# Designing a minibinder for a mycobacterial ATP-binding protein

The target is an ATP-binding protein from Mycobacterium.

Target sequence: MTSYDQVGFAEAGELGVMHTGNADAYTVAKFRQDLSDWLNLHLELDEDRAADILLATDEALSNCADHAYRVVGQVGSMTLRITYRPATTQLGIYISDHGRWIEPSNTAPAPNAVRGRGILLMRALADKCTIDGRPDGTTVCLRFDDCPPNSYVLSQAS

Starting binder: PSPFSGLPFEERLRIRHEMLLPLIDPLIPYDERVFGPGEDEEVVEERLVPIVKVFVEIVREIV

A model of the two together, with the target as the first chain:
């Protein structure tokens, strides 16, 4: 069953949306499109900035789908949360899963280098990247500063 | 102007990603130090991330 929830926020000087779905390749593609649509609707970004945001997020989503449930053999859920503060022009992207943090010590030929490569890329593309690994799930937070709002958002802030 | 500027945004994004990954791979040891308890967290942030940022800038100028 595919269950894609969307929850919008518009209070306390913050905009946002939250999407939840299966931690699989289909949902990664869907969330990437959801983020692209959200950026076009709310922000005034040049192509290079949009590319950085989408590439960093794609890495985080793909890592979540590939890693969090591999050992268990079940498809879990993951959440994409987009937050934006017009007053500070700060964009926040949060990718959460409900799997365990699993060390792939010797279980498969799947390389740890793929995950390390992704982390380096995320940290290079985002202005801040934090990873909060917990027994009940992991959250990756990507922050992008200086993301100007478009005219739609500005008209709401008047 | 980039020789790839005539391509759709989605295709250019894919090409950037494909060019970046092989540039980043040699920076990362295969071992668990990539994801293990990182007493080297500041070294990664201060040494490796700036190198990757340079790669991103170069690829951006090409694609």
């Amino acid at each position: 069953m595919t269950s894609y929830d969307q929850v919008g926020f518009a209070e306390a000087g913050e905009l946002g949306v939250m999407h939840t779905g299966n931690a699989d390749a289909y949902t990664v593609a869907k969330f990437r499109q959801d983020l692209s649509d959200w950026l076009n609707l709310h922000l005034e970004l040049d192509e290079d900035r949009a590319a950085d945001i989408l590439l960093a997020t794609d890495e985080a989503l793909s890592n979540c789908a590939d890693h969090a449930y591999r050992v268990v053999g079940q498809v879990g859920s993951m959440t994409l949360r987009i937050t934006y503060r017009p007053a500070t022009t700060q964009l926040g992207i949060y990718i959460s899963d409900h799997g365990r943090w699993i060390e792939p010590s010797n279980t498969a030929p799947a390389p740890n280098a793929v995950r390390g490569r992704g982390i380096l890329l995320m940290r290079a593309l985002a202005d801040k990247c934090t990873i909060d690994g917990r027994p009940d799930g992991t959250t990756v937070c990507l922050r992008f500063d200086d993301c100007p709002p478009n005219s739609y958002v500005l008209s709401q802030a008047s | 102007p980039s020789p790839f500027s005539g391509l759709p945004f989605e295709e250019r994004l894919r090409i950037r990603h494909e060019m970046l990954l092989p540039l980043i791979d040699p920076l990362i040891p295969y071992d668990e130090r990539v994801f293990g308890p990182g007493e080297d967290e500041e070294v990664v942030e201060e040494r490796l991330v700036p190198i990757v940022k340079v790669f991103v800038e170069i690829v951006r100028e090409i694609v």

All structures and binding effects described here are computed predictions, and none has been checked by experiment.

## 1. I24L

The starting binder is the first baseline, and its Ile24, in helix 1, rests against target Arg117, Leu120 and Leu121. What happens when I24L moves the side chain's branch point?

Predicted binding is essentially unchanged, so the baseline stays. Leu24 keeps target Arg117 and Leu121 but lets go of Leu120, which binder Val52 now touches, perhaps in compensation.

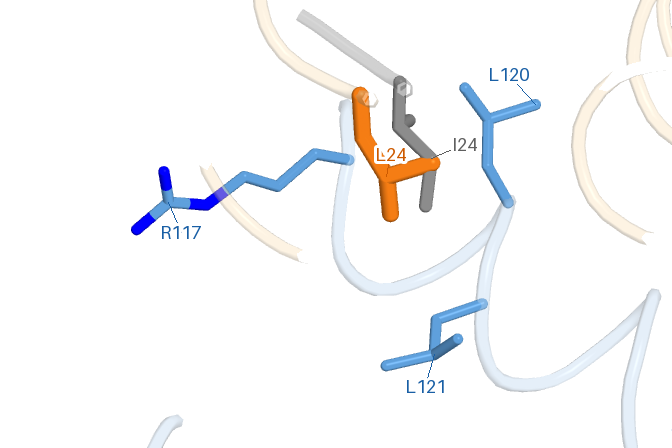
I24L beside target Arg117, Leu120 and Leu121, with the old side chain gray, the new one orange and target residues blue. Throughout, dashed lines are the polar contacts of just the one model drawn; the discussion ignores those that don't recur across predictions.

## 2. H17W

Binder His17, in helix 1, lies against target Leu55 and hydrogen-bonds to Glu59. How does the larger ring of H17W fare?

The modelled interaction gets weaker, and His17 is kept. Trp17 touches target Leu55, Glu59 and Leu121, but without the hydrogen bond. Elsewhere, binder Glu45 settles against target Arg123, while binder Glu10 loses its salt bridge to target Arg32. The extra nonpolar contact probably does not repay the lost bond to Glu59.

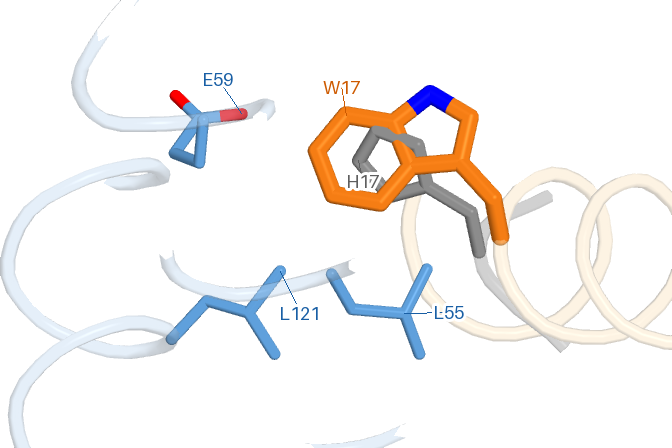
H17W with target Leu55, Glu59 and Leu121.

## 3. F35W

Phe35, late in the binder's first helix, sits against target Gly116. What does a broader aromatic surface, F35W, do here?

Predicted affinity holds level, and the substitution is set aside. Trp35 reaches target Leu120 as well as Gly116, and binder Val52 also meets Leu120, while binder Glu10 loses its salt bridge. Added contact need not make a better design.

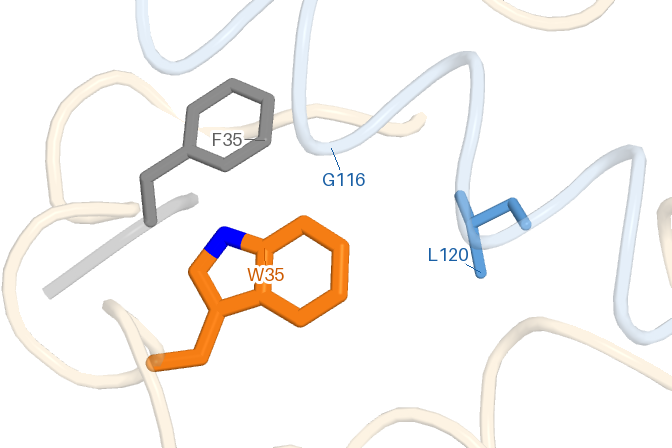
F35W with target Gly116 and Leu120, the old binder superimposed on the new pose.

## 4. R16Y

In helix 1, binder Arg16 forms a salt bridge with target Asp48. What follows when R16Y exchanges its charge for an aromatic ring?

Predicted binding is greatly reduced, so Arg16 stays. This design cannot be placed reliably on the target, leaving its contacts unknown. A plausible reading is that neutral tyrosine cannot replace the charge pairing, and its rigid ring may also fit poorly.

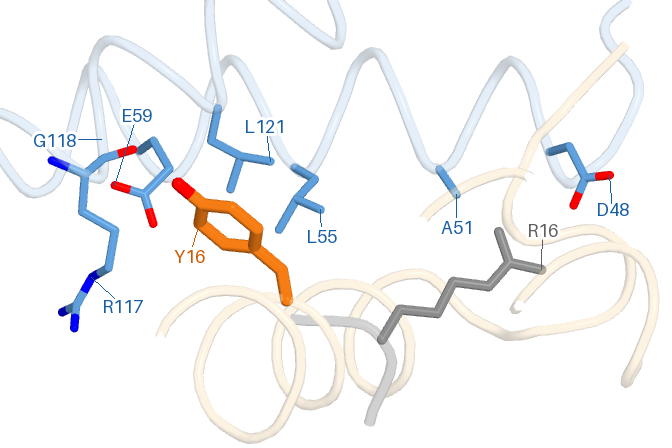
R16Y superimposed on the baseline's pose, with target Asp48, Ala51, Leu55 and Glu59 among the residues drawn.

## 5. E10K

Binder Glu10, early in helix 1, pairs with the positive charge of target Arg32. How does the design respond to the charge reversal E10K?

The modelled interaction is about as strong as before, and the baseline stands. Lys10 gives up the salt bridge and hydrogen-bonds to target Gln33. Either this bond compensates or the bridge contributes little.

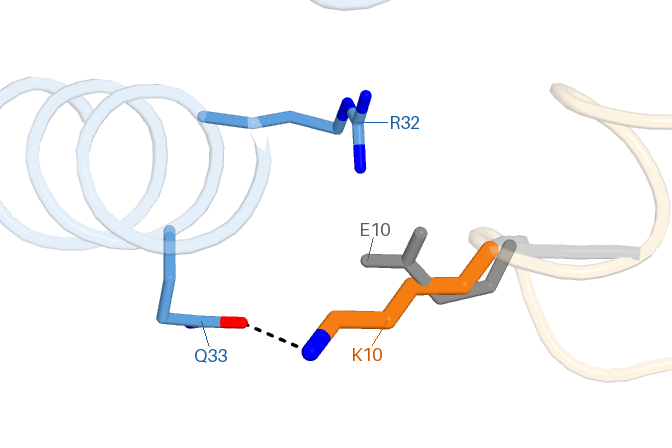
E10K near target Arg32 and Gln33.

## 6. R16K

R16K puts lysine in place of the binder arginine that pairs with target Asp48. Does the kind of positive group matter?

Predicted binding stays about the same, and arginine is retained. Lys16 preserves the salt bridge, and binder Val52 gains contact with target Leu120. Set beside the tyrosine design, this suggests that the position needs a positive charge on a flexible chain.

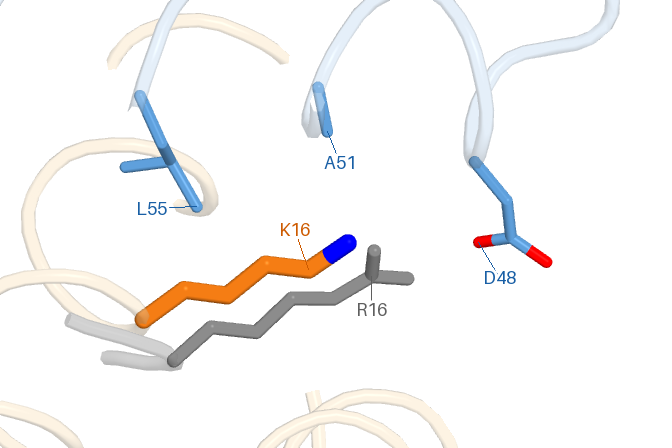
R16K with target Asp48, Ala51 and Leu55.

## 7. V49Y

On the binder's second helix, Val49 nestles against target Arg123 and Ala124. What comes of enlarging it with V49Y?

Predicted affinity decreases sharply, and the design is dropped. Tyr49 touches the same target residues, but the binder shifts. Its Glu10 and Arg60 lose their salt bridges to target Arg32 and Asp48, respectively, and its Ile28 leaves target Ala113. The ring seems too bulky to fit without disturbing distant contacts.

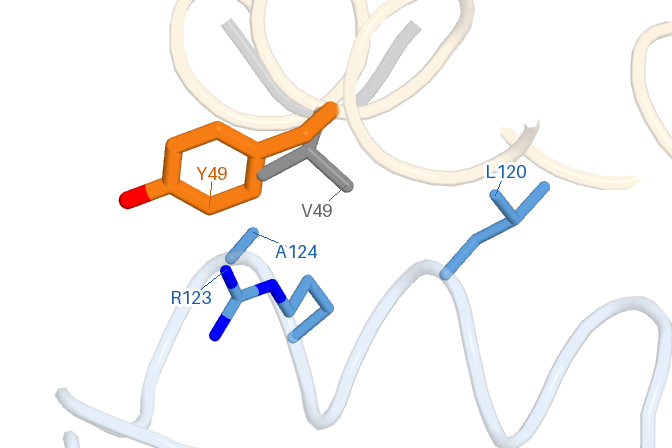
V49Y with target Leu120, Arg123 and Ala124.

## 8. E10R

Binder Glu10 makes a salt bridge to target Arg32. What if E10R makes it an arginine too?

There is no appreciable change in predicted binding, so Glu10 remains. Arg10 only grazes target Gln33. With no hydrogen bond replacing it this time, the salt bridge looks dispensable.

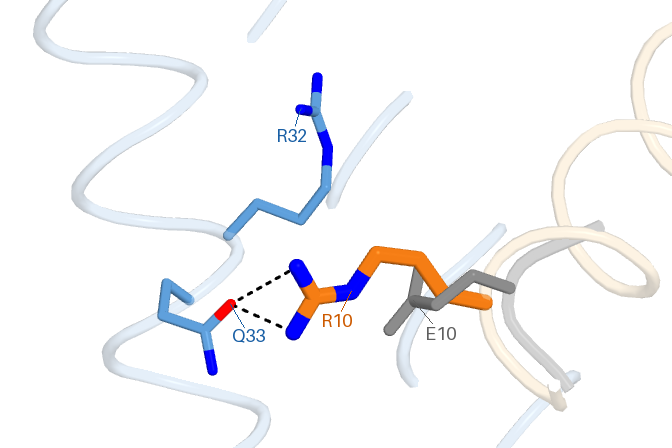
E10R alongside target Arg32 and Gln33.

## 9. E10Q

E10Q keeps the shape of binder Glu10 but removes the charge that pairs with target Arg32. How does a neutral amide do?

Predicted affinity is again similar, and the baseline is kept. Gln10 hydrogen-bonds to target Ser36. Negative, positive and neutral residues all fare alike, probably because this position is peripheral to the interaction.

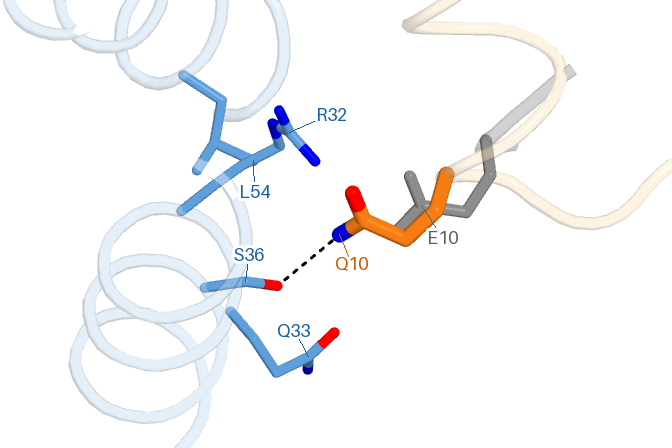
E10Q with target Arg32, Gln33, Ser36 and Leu54.

## 10. R12H

Binder Arg12 reaches from helix 1 to form a salt bridge with target Glu47. What is the effect of R12H?

Predicted binding is reduced, so Arg12 stays. His12 finds no lasting partner on the target, although binder Glu45 gains contact with target Arg123. Histidine is shorter and mostly uncharged, so it likely lacks both the reach and the charge for Glu47.

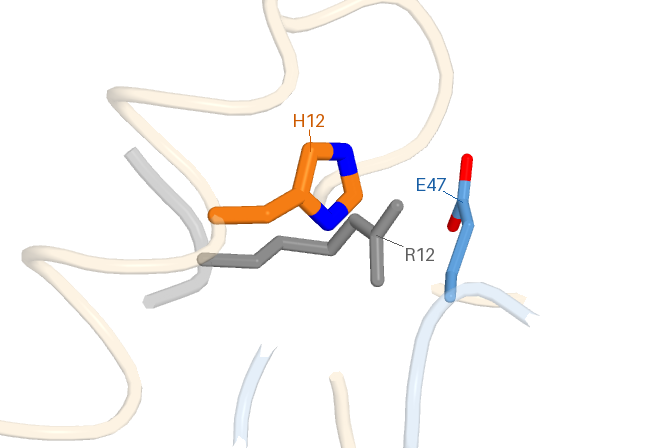
R12H and target Glu47.

## 11. D25H

Further along helix 1, binder Asp25 makes a salt bridge with target Arg117. How does histidine fare here, in D25H?

The modelled interaction keeps roughly its strength, and the substitution is not adopted. His25 has no consistent target contact, and binder Ile28 parts from target Ala113. Salt bridges appear to differ in value, in a way that contacts alone do not reveal.

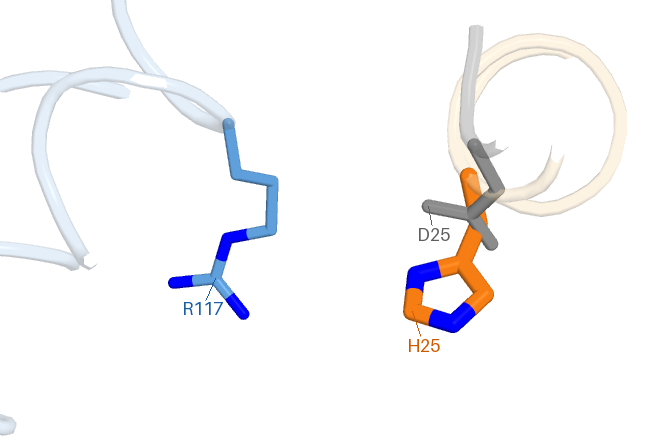
D25H and target Arg117.

## 12. L21V

Binder Leu21, in helix 1, leans on target Arg117. What does shortening it through L21V do?

Predicted binding is effectively unchanged, leaving the baseline in place. Val21 still reaches Arg117, while binder Ile28 loses touch with target Ala113. A smaller nonpolar side chain seems sufficient here.

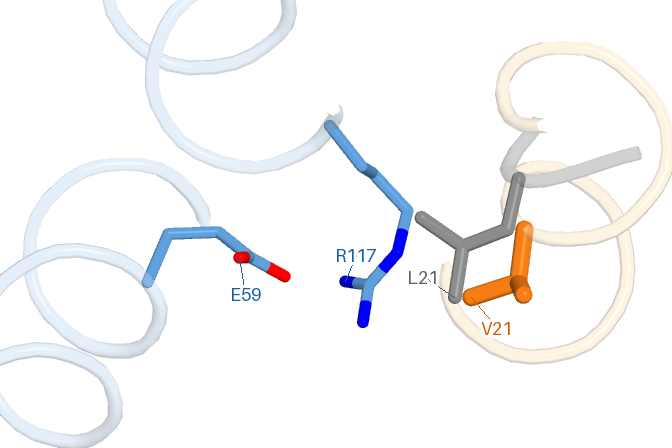
L21V with target Glu59 and Arg117.

## 13. Y30G

Tyr30, in the binder's first helix, only brushes target Asn112. What happens when Y30G removes the side chain altogether?

Predicted affinity hardly moves, and Tyr30 is kept. Gly30 makes no stable contact with the target, and binder Glu10 loses its salt bridge. The ring apparently adds little to the interface.

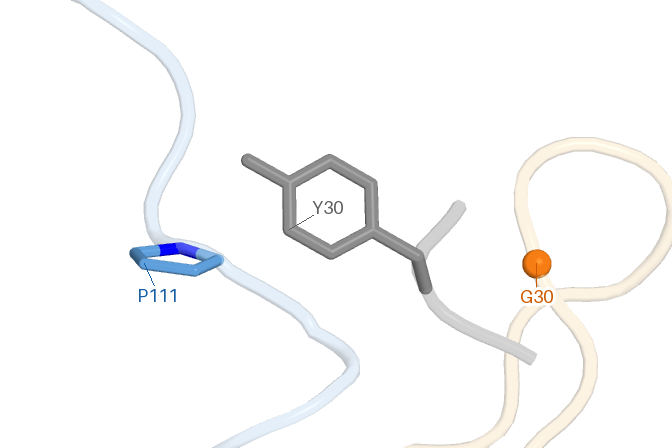
Y30G near target Pro111.

## 14. P22S

Binder Pro22 lies within helix 1 and has no persistent contact with the target. Does P22S make a difference?

Predicted binding is improved, and this design becomes the baseline. Ser22 does not engage the target either, but binder Arg16 now meets target Leu55 and binder Leu20 meets target Leu121, while binder Ile28 leaves target Ala113. Proline cannot donate a backbone hydrogen bond and often bends a helix, so replacing it may let helix 1 sit better on the target.

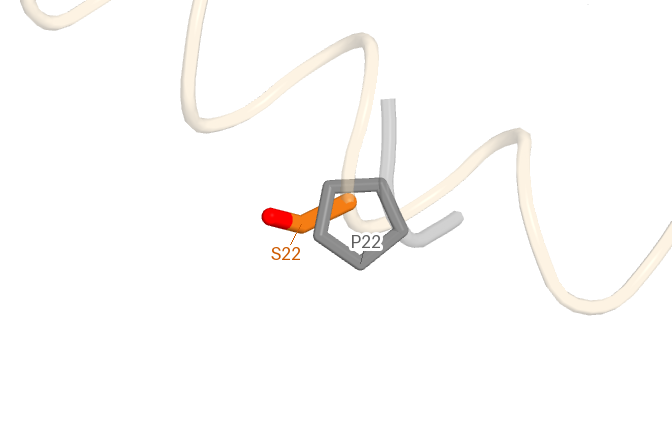
P22S, with no target residue near enough to show.

## 15. V56I

On the baseline that now carries Ser22, binder Val56 in helix 2 touches target Leu125. What does the extra carbon of V56I bring?

The modelled interaction is neither clearly stronger nor weaker, so valine stays. Ile56 contacts target Ala124 as well as Leu125. Either branched side chain seems to cover this nonpolar patch adequately.

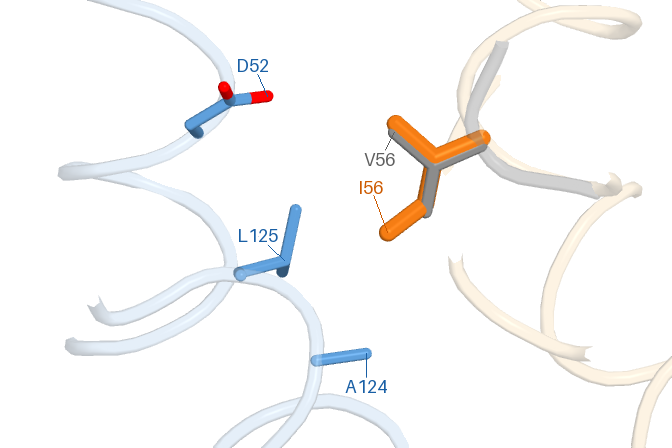
V56I with target Asp52, Ala124 and Leu125.

## 16. V54E

Binder Val54, also in helix 2, has no regular partner on the target. How is the negative charge of V54E received?

It leaves predicted binding about where it was and is not carried forward. Glu54 likewise stays out of the interface, which probably explains why the charge is tolerated.

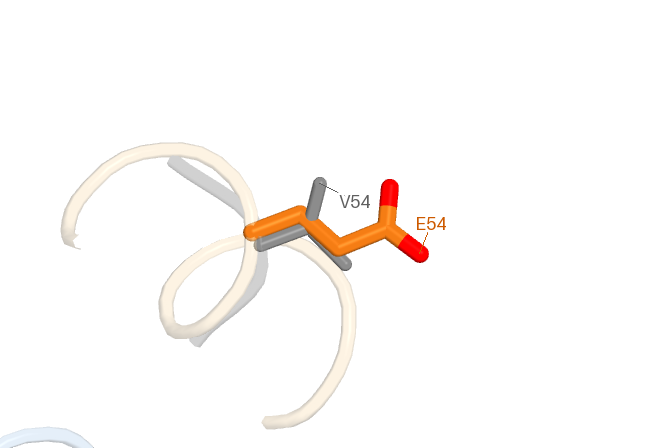
V54E, with no target residue in drawing range.

## 17. P37A

Pro37 sits in the loop between the binder's helices, without sustained target contact. What results from the substitution P37A?

Predicted affinity is much the same, and Pro37 remains. Ala37 gains no hold on the target. Loops generally accommodate proline well, so there may be no strain here to relieve.

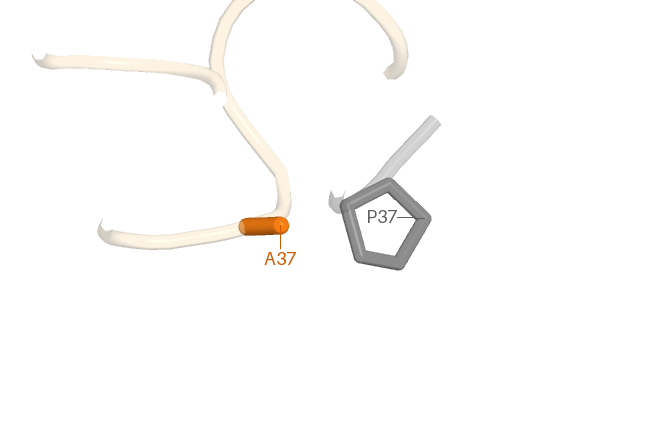
P37A, with no target residue close enough to appear.

## 18. P29A

Binder Pro29, in helix 1, makes no lasting contact with the target. How does alanine do in its place, in P29A?

Predicted affinity increases, and P29A joins P22S in the baseline. Ala29 itself stays off the target, and the new contacts arise on helix 2: binder Glu45 lies against target Ile119 and Leu120, and binder Val49 also reaches Leu120. Alanine favors helical structure, so a more regular first helix may help position the second.

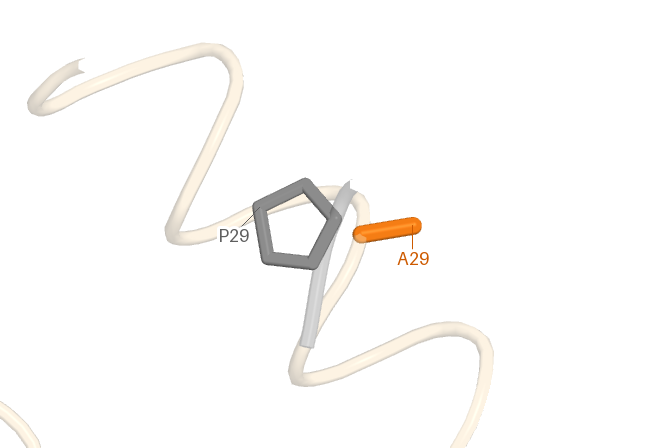
P29A, with no target residue nearby to draw.

## 19. L21W

In the baseline with Ser22 and Ala29, binder Leu21 still rests on target Arg117. What does the much larger side chain of L21W do?

Predicted binding is about unchanged, so Leu21 is kept. Trp21 retains the Arg117 contact and both touches and hydrogen-bonds to target Glu59. Binder Arg16, His17 and Val52 gain contacts with target Ala51, Asp58 and Leu121, respectively. The contacts do not explain the lack of benefit, but the similar results for valine, leucine and tryptophan suggest that size matters little here.

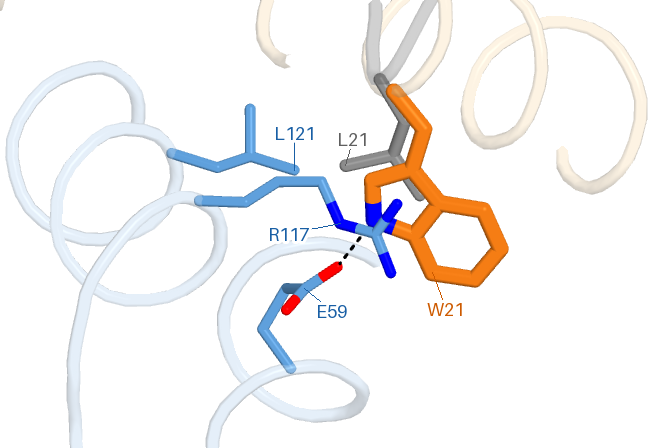
L21W with target Glu59, Arg117 and Leu121.

## What the predictions favor

The best design carries P22S and P29A. Its predicted binding is greatly improved over the start, and its interface is modelled with confidence.

Final binder: PSPFSGLPFEERLRIRHEMLLSLIDPLIAYDERVFGPGEDEEVVEERLVPIVKVFVEIVREIV

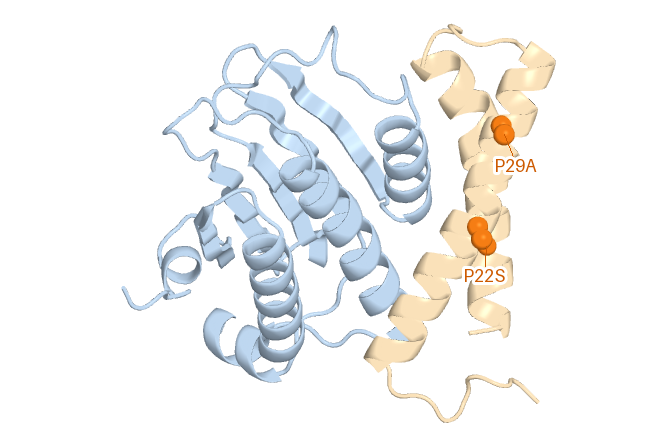
The final complex, with the target pale blue, the binder pale orange and the side chains from P22S and P29A as orange spheres.

The predictions favor a binder that meets the target's acidic residues with long, positive side chains. Binder Arg12 pairs with target Glu47, and binder Arg16 with target Asp48, where lysine also serves. Binder His17, which hydrogen-bonds to target Glu59, is preferred over tryptophan. Binder Arg60 bridges to target Asp48 and Asp52, though no substitution tests it.

Nonpolar side chains supply much of the remaining interface. Binder Phe9 and Leu13 cover the target surface around Ala51 and Leu54, while binder Leu20, Ile24, Ile28, Leu48, Val49, Val52 and Val56 line the target helix from Arg117 to Leu125. Binder positions 24 and 56 accept similar aliphatic residues, and position 49 appears to need a compact one. Binder Glu45 and Asp25 pair with target Arg123 and Arg117, respectively, although position 25 tolerates substitution, as do positions 10 and 21.

The models argue against giving up the long, positive side chains at binder positions 12 and 16, or placing a bulky ring at 49. They favor replacing the helix 1 prolines at 22 and 29, which seems to help the rest of the binder settle onto the target.